# Nanobody substitutions against an HU domain-containing protein

The target is an HU domain-containing protein: MAIKFTVVEKPQPGVAGGGIKKWYAQAVSAGELTIDDMVKQIEKFSALSEADIKGVLVALENVAQEALANGYMVRLEKLGTLYPTLSSGGAATEKDFNQSLIKSVGVNYRPGKRILDSMTAAGFEKAK

The starting nanobody, numbered sequentially along its chain: QVQLQESGGGLVQAGGSLRLSCAGSGRLDSSYMVAWFRQAPGKEREFVSSIYWSDGFTVYRDSVKGRFTIARDNAANAVYLQMNSLKPEDTAVYYCAARDLRTFREYWGQGTQVTVSS

Backbone model:
Amino acid sequence: MAIKFTVVEKPQPGVAGGGIKKWYAQAVSAGELTIDDMVKQIEKFSALSEADIKGVLVALENVAQEALANGYMVRLEKLGTLYPTLSSGGAATEKDFNQSLIKSVGVNYRPGKRILDSMTAAGFEKAK
Amino acid sequence: QVQLQESGGGLVQAGGSLRLSCAGSGRLDSSYMVAWFRQAPGKEREFVSSIYWSDGFTVYRDSVKGRFTIARDNAANAVYLQMNSLKPEDTAVYYCAARDLRTFREYWGQGTQVTVSS
Repeated sequence: MAIKFTVVEKPQPGVAGGGIKKWYAQAVSAGELTIDDMVKQIEKFSALSEADIKGVLVALENVAQEALANGYMVRLEKLGTLYPTLSSGGAATEKDFNQSLIKSVGVNYRPGKRILDSMTAAGFEKAK
Repeated sequence: QVQLQESGGGLVQAGGSLRLSCAGSGRLDSSYMVAWFRQAPGKEREFVSSIYWSDGFTVYRDSVKGRFTIARDNAANAVYLQMNSLKPEDTAVYYCAARDLRTFREYWGQGTQVTVSS
């Protein structure tokens, strides 16, 4: 199984005026794996019930949610790290900055190296 | 597509040891986990132990902890289950199974009989 892609023609990114159009790869989704799907997969190769597995995964989500809301990074080993971010408007000077300039919050994800290596090793395949 | 073959089963006295082997014909790599299951007559098949190929992380059912050890051998493309301090309740057919974590396909061996006499 590999990451499938299509090719799309578009202007060159980062080139003024778009340069000469070229063909670039675009990843194609293979579908969605839900928490419930993962619970079934984990249960088959474990000594745990589906109920116990679901409980742990939901608890993980709740703990991670609260940690992020309190400004913590959440480190998930192989999966990588989630961390909070802010978007704000600018103030002319530091002393003029006001909290009301904060526009929104976000969460960024830094993938673990093993995940990226695994994806590269799996390879790529042009979609039909 | 991985084909699995168990070996190393047999008859042993309580307190004895056996080493089960699970040889793969297709390459096991970092996308696989391998597990041992067992099934006694009239009972449901139960999980015994597992190992992730990528990092060697292992899991054991409580009743075998400290007595059984699972290990992988990348060069031999095989997984082993060292069973020490065997008890009559360990008597079962032992199955090796591999799961491809990318496709969720499961591959099962045919099983090997372990009989522990008291």

All structures and outcomes here are computed predictions, not laboratory measurements.

## Contacts made by CDR2 and CDR3

What happens when the starting nanobody, the initial baseline, receives S54A+D55W+R102I? In CDR2, Ser54 hydrogen-bonds to the target's Lys78, and Asp55 forms salt bridges with its Lys78 and Arg114. In CDR3, Arg102 rests against the target's Ala122.

The design underperforms in silico and has no reliable binding pose. Losing both polar partners of Lys78 is a plausible cause, but the three substitutions cannot be judged separately.

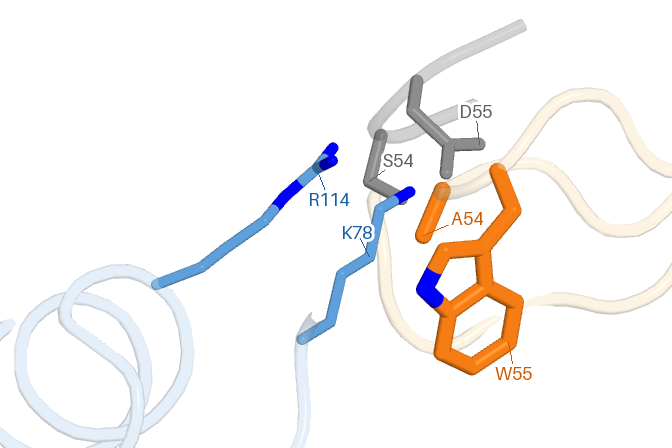
D55W and S54A are shown with the target's Lys78 and Arg114, with old side chains in gray, new ones in orange and target residues in blue. In every panel, a dashed line is a polar contact in that particular model; a bond that most other predictions lack is treated as absent in the text.

How does D55T+R99K+F104Y compare with the baseline? Besides the salt-bridging Asp55, it replaces two CDR3 residues. Arg99 hydrogen-bonds to the backbone of the target's Gln41 and lies against its Gln41 and Phe45, while Phe104 also touches Gln41.

Predicted affinity is lower, and the placement of the nanobody is uncertain. Lysine and tyrosine resemble the residues they replace, whereas threonine removes a negative charge. That makes D55T a suspect, though it is not isolated here.

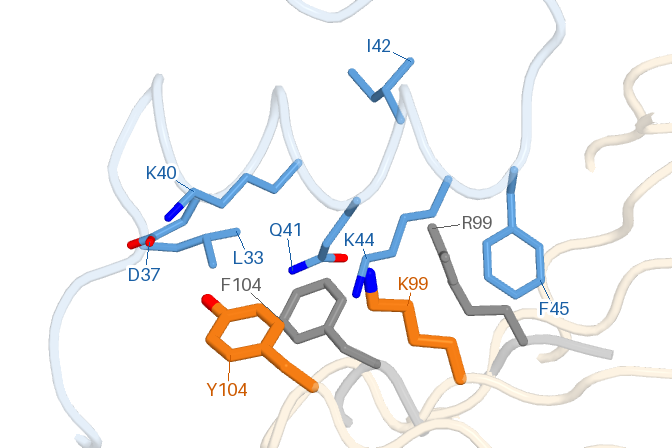
R99K and F104Y are shown near the target's Gln41, Lys44 and Phe45.

What does D55Q do by itself? The binder's Asp55 again starts out paired with the target's Lys78 and Arg114.

This substitution is predicted to destabilize the complex, and no dependable pose emerges. Glutamine can form hydrogen bonds, but it is longer and neutral. The two positive target side chains probably call for a negative partner.

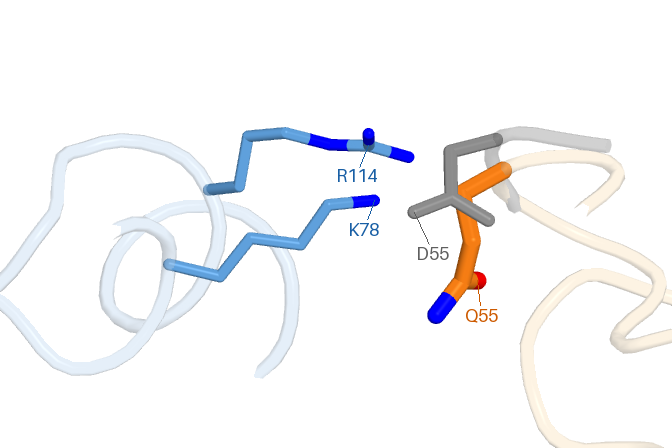
D55Q is shown beside the target's Lys78 and Arg114.

What is the effect of E106I? The binder's Glu106, at the end of CDR3, lies against the target's Phe45.

Predicted affinity decreases, with no trustworthy pose to inspect. A hydrophobic residue might seem a natural neighbour for an aromatic ring. However, glutamate offers both a flexible carbon stem for packing and a charge near the target's Lys44, and branched, neutral isoleucine may reproduce neither.

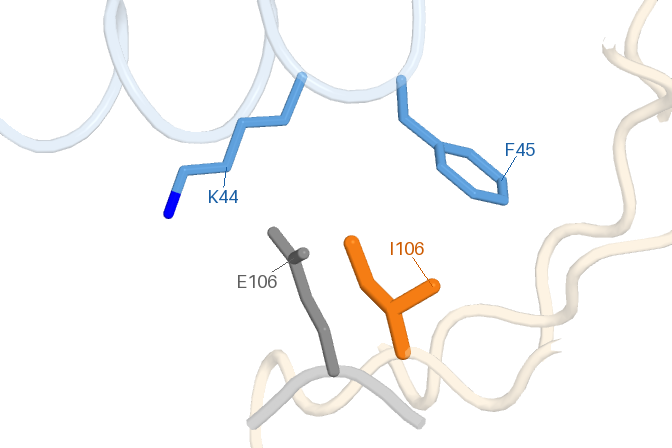
E106I is shown with the target's Lys44 and Phe45.

## Around the target's Phe45

Where does L28I+M33L+R99Q stand? In CDR1, Leu28 has no consistent target contact, and Met33 touches the target's Phe45. The binder's Arg99 contacts both that ring and the target's Gln41.

This design outperforms the starting nanobody in silico and becomes the baseline. Ile28 still makes no steady contact, Leu33 keeps the packing on Phe45, and Gln99 hydrogen-bonds to Gln41 while also touching the ring. Keeping these interactions while shedding a positive charge near the target's Lys44 may help, but the gain belongs to the set.

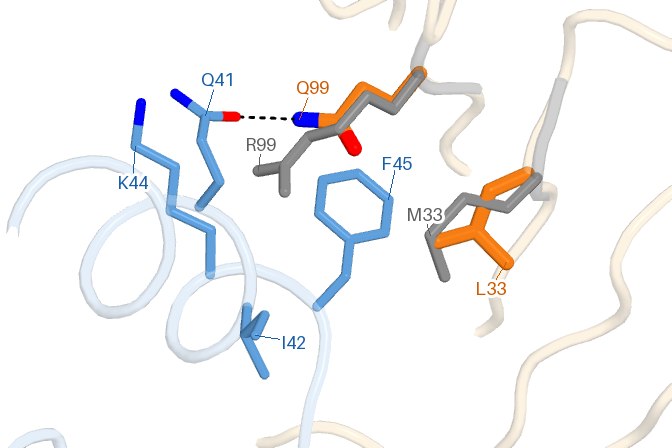
R99Q and M33L are shown with the target's Gln41, Lys44 and Phe45.

What follows from A35F+Q99L+E106Y? The binder's Ala35, Gln99 and Glu106 all touch the target's Phe45. In this baseline, Gln99 also hydrogen-bonds to the target's Gln41, and Glu106 forms a salt bridge with its Lys44.

Predicted affinity is far lower, and the design cannot be placed with confidence. Two added aromatic rings could crowd the space that Phe45 occupies, and both polar interactions lose the groups that made them. Any of these changes could contribute.

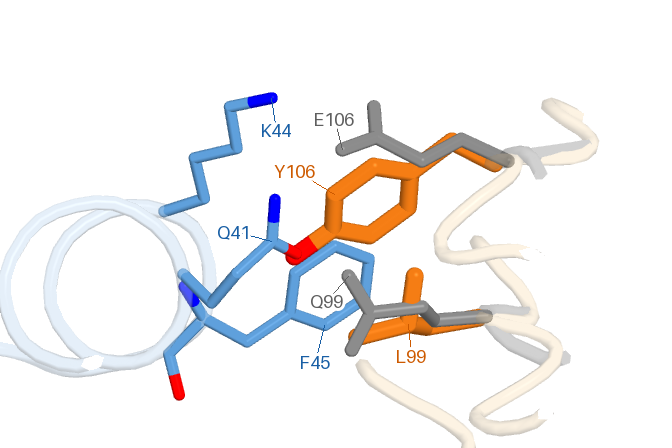
E106Y and Q99L are laid onto the earlier design's pose, near the target's Gln41, Lys44 and Phe45.

How does the baseline respond to L33Y? The binder's Leu33 provides a hydrophobic surface against the target's Phe45.

Predicted affinity is about the same, so leucine stays. Tyr33 only grazes Phe45, which suggests that the added ring finds no useful aromatic packing, although this baseline tolerates it.

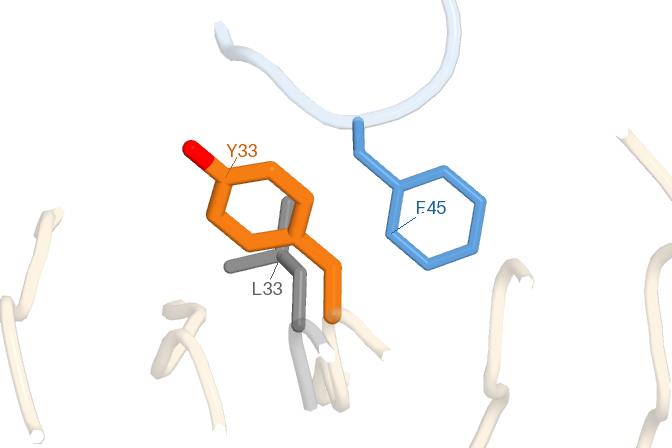
L33Y is shown beside the target's Phe45.

## The CDR2 and CDR1 loops

What does S54D change? In the current baseline, the binder's Ser54 makes only slight contact with the target's Lys78.

The substitution is predicted to stabilize the complex and is carried forward. Asp54 forms salt bridges with the target's Lys78 and Arg114, along with a backbone hydrogen bond to Arg114. Elsewhere, the hydrogen bond from the binder's Gln99 to Gln41 and the salt bridge from its Glu106 to Lys44 disappear. A second negative charge at this basic patch appears to outweigh those losses.

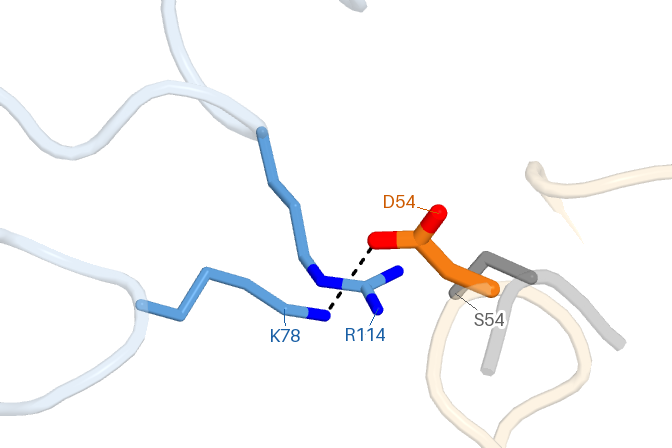
S54D is shown with the target's Lys78 and Arg114.

How does D29S fare? The binder's Asp29 sits in CDR1 and has no lasting contact with the target.

Predicted affinity increases, and Ser29 joins the baseline. Serine makes no steady target contact either, so the contacts do not explain the gain. An effect on the shape of the loop is possible.

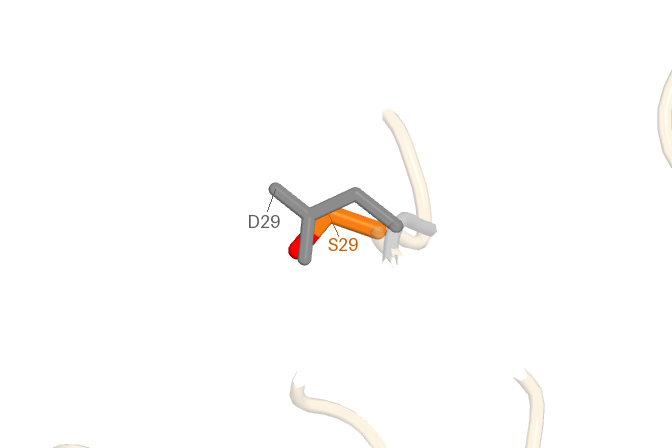
D29S is shown with no target residue close enough to be drawn.

## CDR3 and the basic patch

What comes of A98P? The binder's Ala98, near the start of CDR3, just brushes the target's Phe45.

The design underperforms by a wide margin in silico. Pro98 has no steady target contact, although the binder's Asp54 picks up a backbone hydrogen bond to the target's Arg114. Losing so light a touch hardly accounts for the drop. More likely, proline's rigid ring and missing amide hydrogen disturb the backbone that positions CDR3.

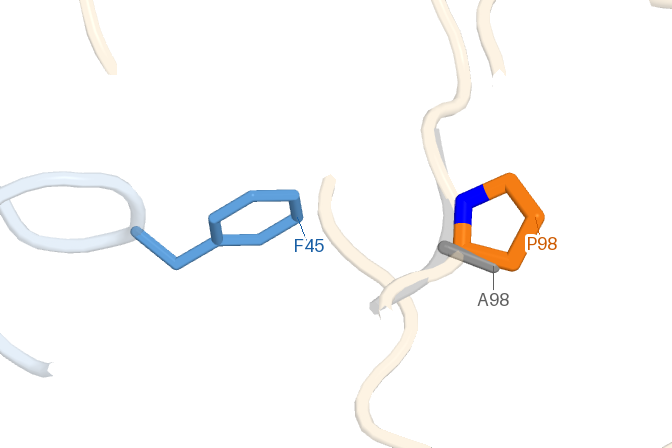
A98P is shown near the target's Phe45.

What is the result of F104H? The binder's Phe104 rests against the target's Leu33 and Gln41.

The design performs on a par with the baseline in silico and is not adopted. His104 gives up that packing and hydrogen-bonds to Gln41 instead. The exchange seems roughly even, suggesting that this position does not depend on a large hydrophobic side chain.

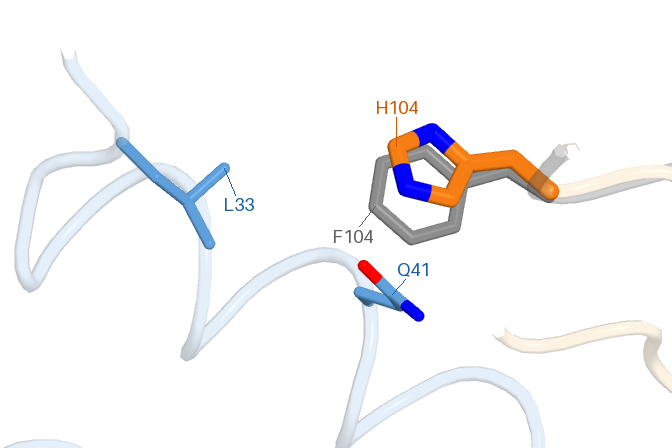
F104H is shown with the target's Leu33 and Gln41.

What does D55W do now that the binder also carries Asp54? In this baseline, Asp55 forms a salt bridge with the target's Lys78.

Predicted affinity falls sharply. Trp55 lies against Lys78, but the salt bridge is gone. Packing against the lysine appears to be a poor substitute for pairing with its charge, even with another aspartate next door.

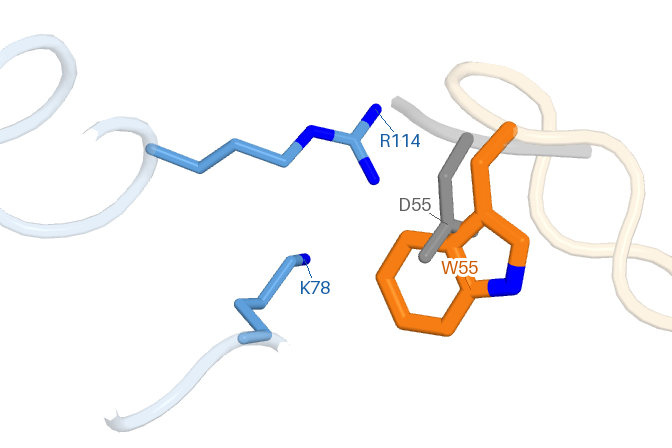
D55W is shown beside the target's Lys78 and Arg114.

How does A98V+F104T compare? The binder's Ala98 lightly touches the target's Phe45, and its Phe104 contacts the target's Leu33 and Gln41.

Predicted affinity is higher, and this design becomes the baseline. Val98 still only grazes Phe45, and Thr104 makes little contact with Gln41. The gains appear elsewhere: the binder's Gln99 hydrogen-bonds to the backbone of Gln41, and its framework Trp108 now meets Phe45. The pair may let CDR3 settle differently around the ring, though neither substitution can be credited alone.

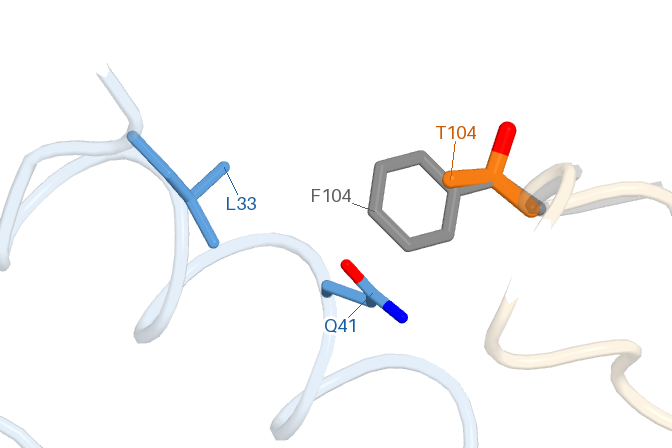
F104T is shown with the target's Leu33 and Gln41.

## The Phe45 pocket and its surroundings

What does L33Y do in this baseline? The binder's Leu33 still lies against the target's Phe45, which now also touches the binder's Trp108.

This time the substitution is predicted to destabilize the complex severely. Tyr33 again makes only glancing contact with Phe45, and the Trp108 contact is lost. The more fully enclosed pocket may have less room to accommodate tyrosine. A substitution that is neutral in one background can be costly in another.

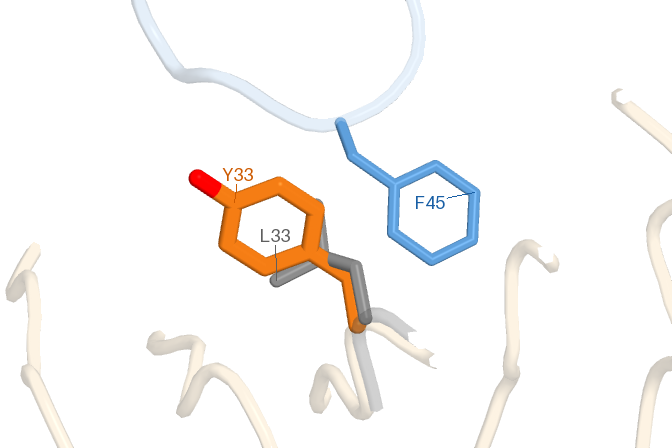
L33Y is shown next to the target's Phe45.

What happens with L33Y+D55K+R102G? The binder's Leu33 touches the target's Phe45, Asp55 pairs with the target's Lys78, and Arg102 rests on the target's Met1 and Ala122.

Predicted affinity is much lower, and no convincing pose is found. L33Y is already costly by itself in this baseline, and Lys55 would bring a positive charge to a positive patch. Gly102 removes a contacting side chain, but its share of the loss is unknown.

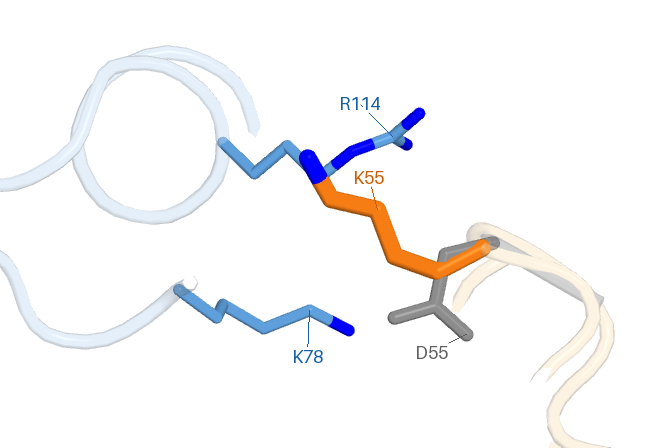
D55K is laid onto the earlier design's pose, beside the target's Lys78 and Arg114.

How does D55S+Q99L+T104W perform? The binder's Asp55 has its salt bridge to the target's Lys78. Gln99 touches the target's Phe45 and hydrogen-bonds to the backbone of its Gln41, which Thr104 only skims.

The design heavily underperforms in silico. Ser55 has no steady contact, Leu99 keeps the Phe45 packing without the hydrogen bond, and Trp104 lies against Gln41. The binder's Glu106 regains its salt bridge with Lys44, but its Arg102 leaves Ala122 and its Trp108 leaves Phe45. The new contacts apparently cannot make up for losses spread across the interface.

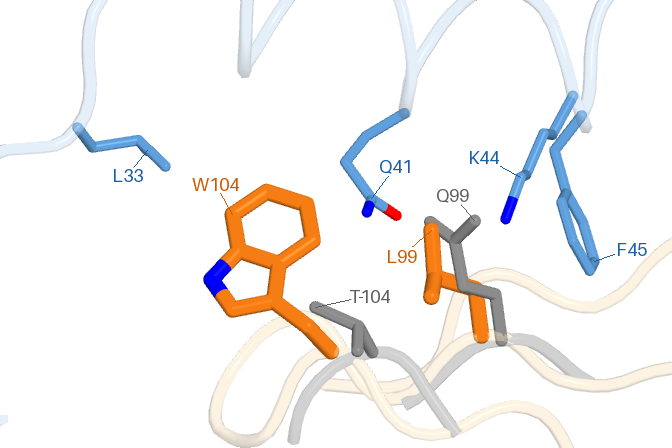
Q99L and T104W are shown with the target's Leu33, Gln41, Lys44 and Phe45.

What is the effect of A35E+V98P+T103V? The binder's Ala35 sits against the target's Phe45, Val98 brushes the same ring, and Thr103 has no consistent target contact.

Predicted affinity decreases greatly, and the pose is unresolved. Glu35 would put a charge into a hydrophobic pocket, and proline at 98 has already been costly on its own. Either could explain the result, which says little about Val103.

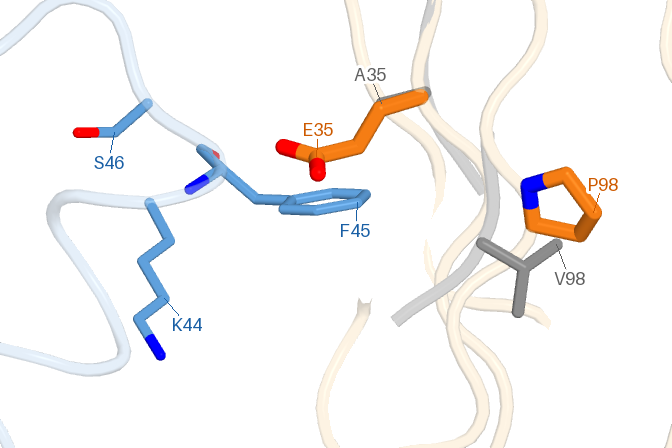
A35E and V98P are laid onto the earlier design's pose, near the target's Lys44, Phe45 and Ser46.

What does E106K do? The binder's Glu106 lies against the target's Phe45 and, in some of the earlier designs, pairs with its Lys44.

The substitution is predicted to destabilize the complex strongly, leaving no reliable pose. Lysine has a carbon stem that could touch the ring, but its charge may be repelled by Lys44. Together with E106I, this suggests that the acidic group matters even when no steady salt bridge is modelled.

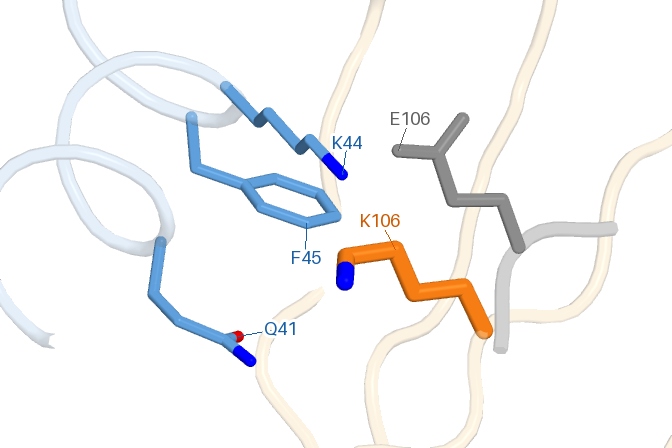
E106K is shown with the target's Gln41, Lys44 and Phe45.

## The resulting interface

The best design overall carries L28I+D29S+M33L+S54D+A98V+R99Q+F104T. It far outperforms the starting nanobody in silico, although its interface is predicted with only moderate confidence.

Its sequence is: QVQLQESGGGLVQAGGSLRLSCAGSGRISSSYLVAWFRQAPGKEREFVSSIYWDDGFTVYRDSVKGRFTIARDNAANAVYLQMNSLKPEDTAVYYCAVQDLRTTREYWGQGTQVTVSS

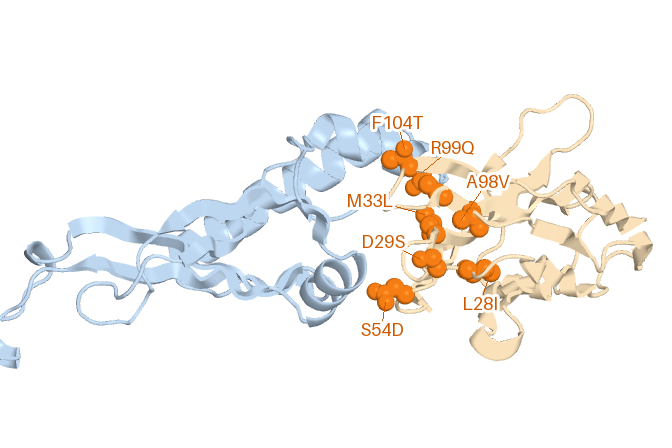
The whole final complex is shown with the target in pale blue, the binder in pale orange and the side chains that differ from the start as orange spheres.

## What this target wants from a binder

The predictions favor a close-fitting, largely hydrophobic pocket around the target's Phe45. The binder builds it from Leu33, Ala35, Ala97, Gln99 and Glu106, together with framework residues Phe37, Phe47 and Trp108. Its Phe47 also covers the target's Ser46 and Ala47. Leucine suits position 33, and position 35 is probably best kept small, although larger residues there appear only in combinations.

At the target's Lys78 and Arg114, the predictions favor aspartates at both binder positions 54 and 55. Every design that replaces Asp55 underperforms in silico. Along CDR3, they favor a hydrogen-bonding glutamine at 99 facing the target's Gln41, and glutamate at 106 near its Lys44. Position 104 can be small and polar, as with threonine alongside Val98. Arg102 contacts the target's Met1 and Ala122, but its contribution is never isolated.

The changes to avoid, according to these predictions, are removing or reversing the charge at binder positions 55 and 106, placing proline at 98, and adding bulky rings or a buried charge to the pocket around the target's Phe45.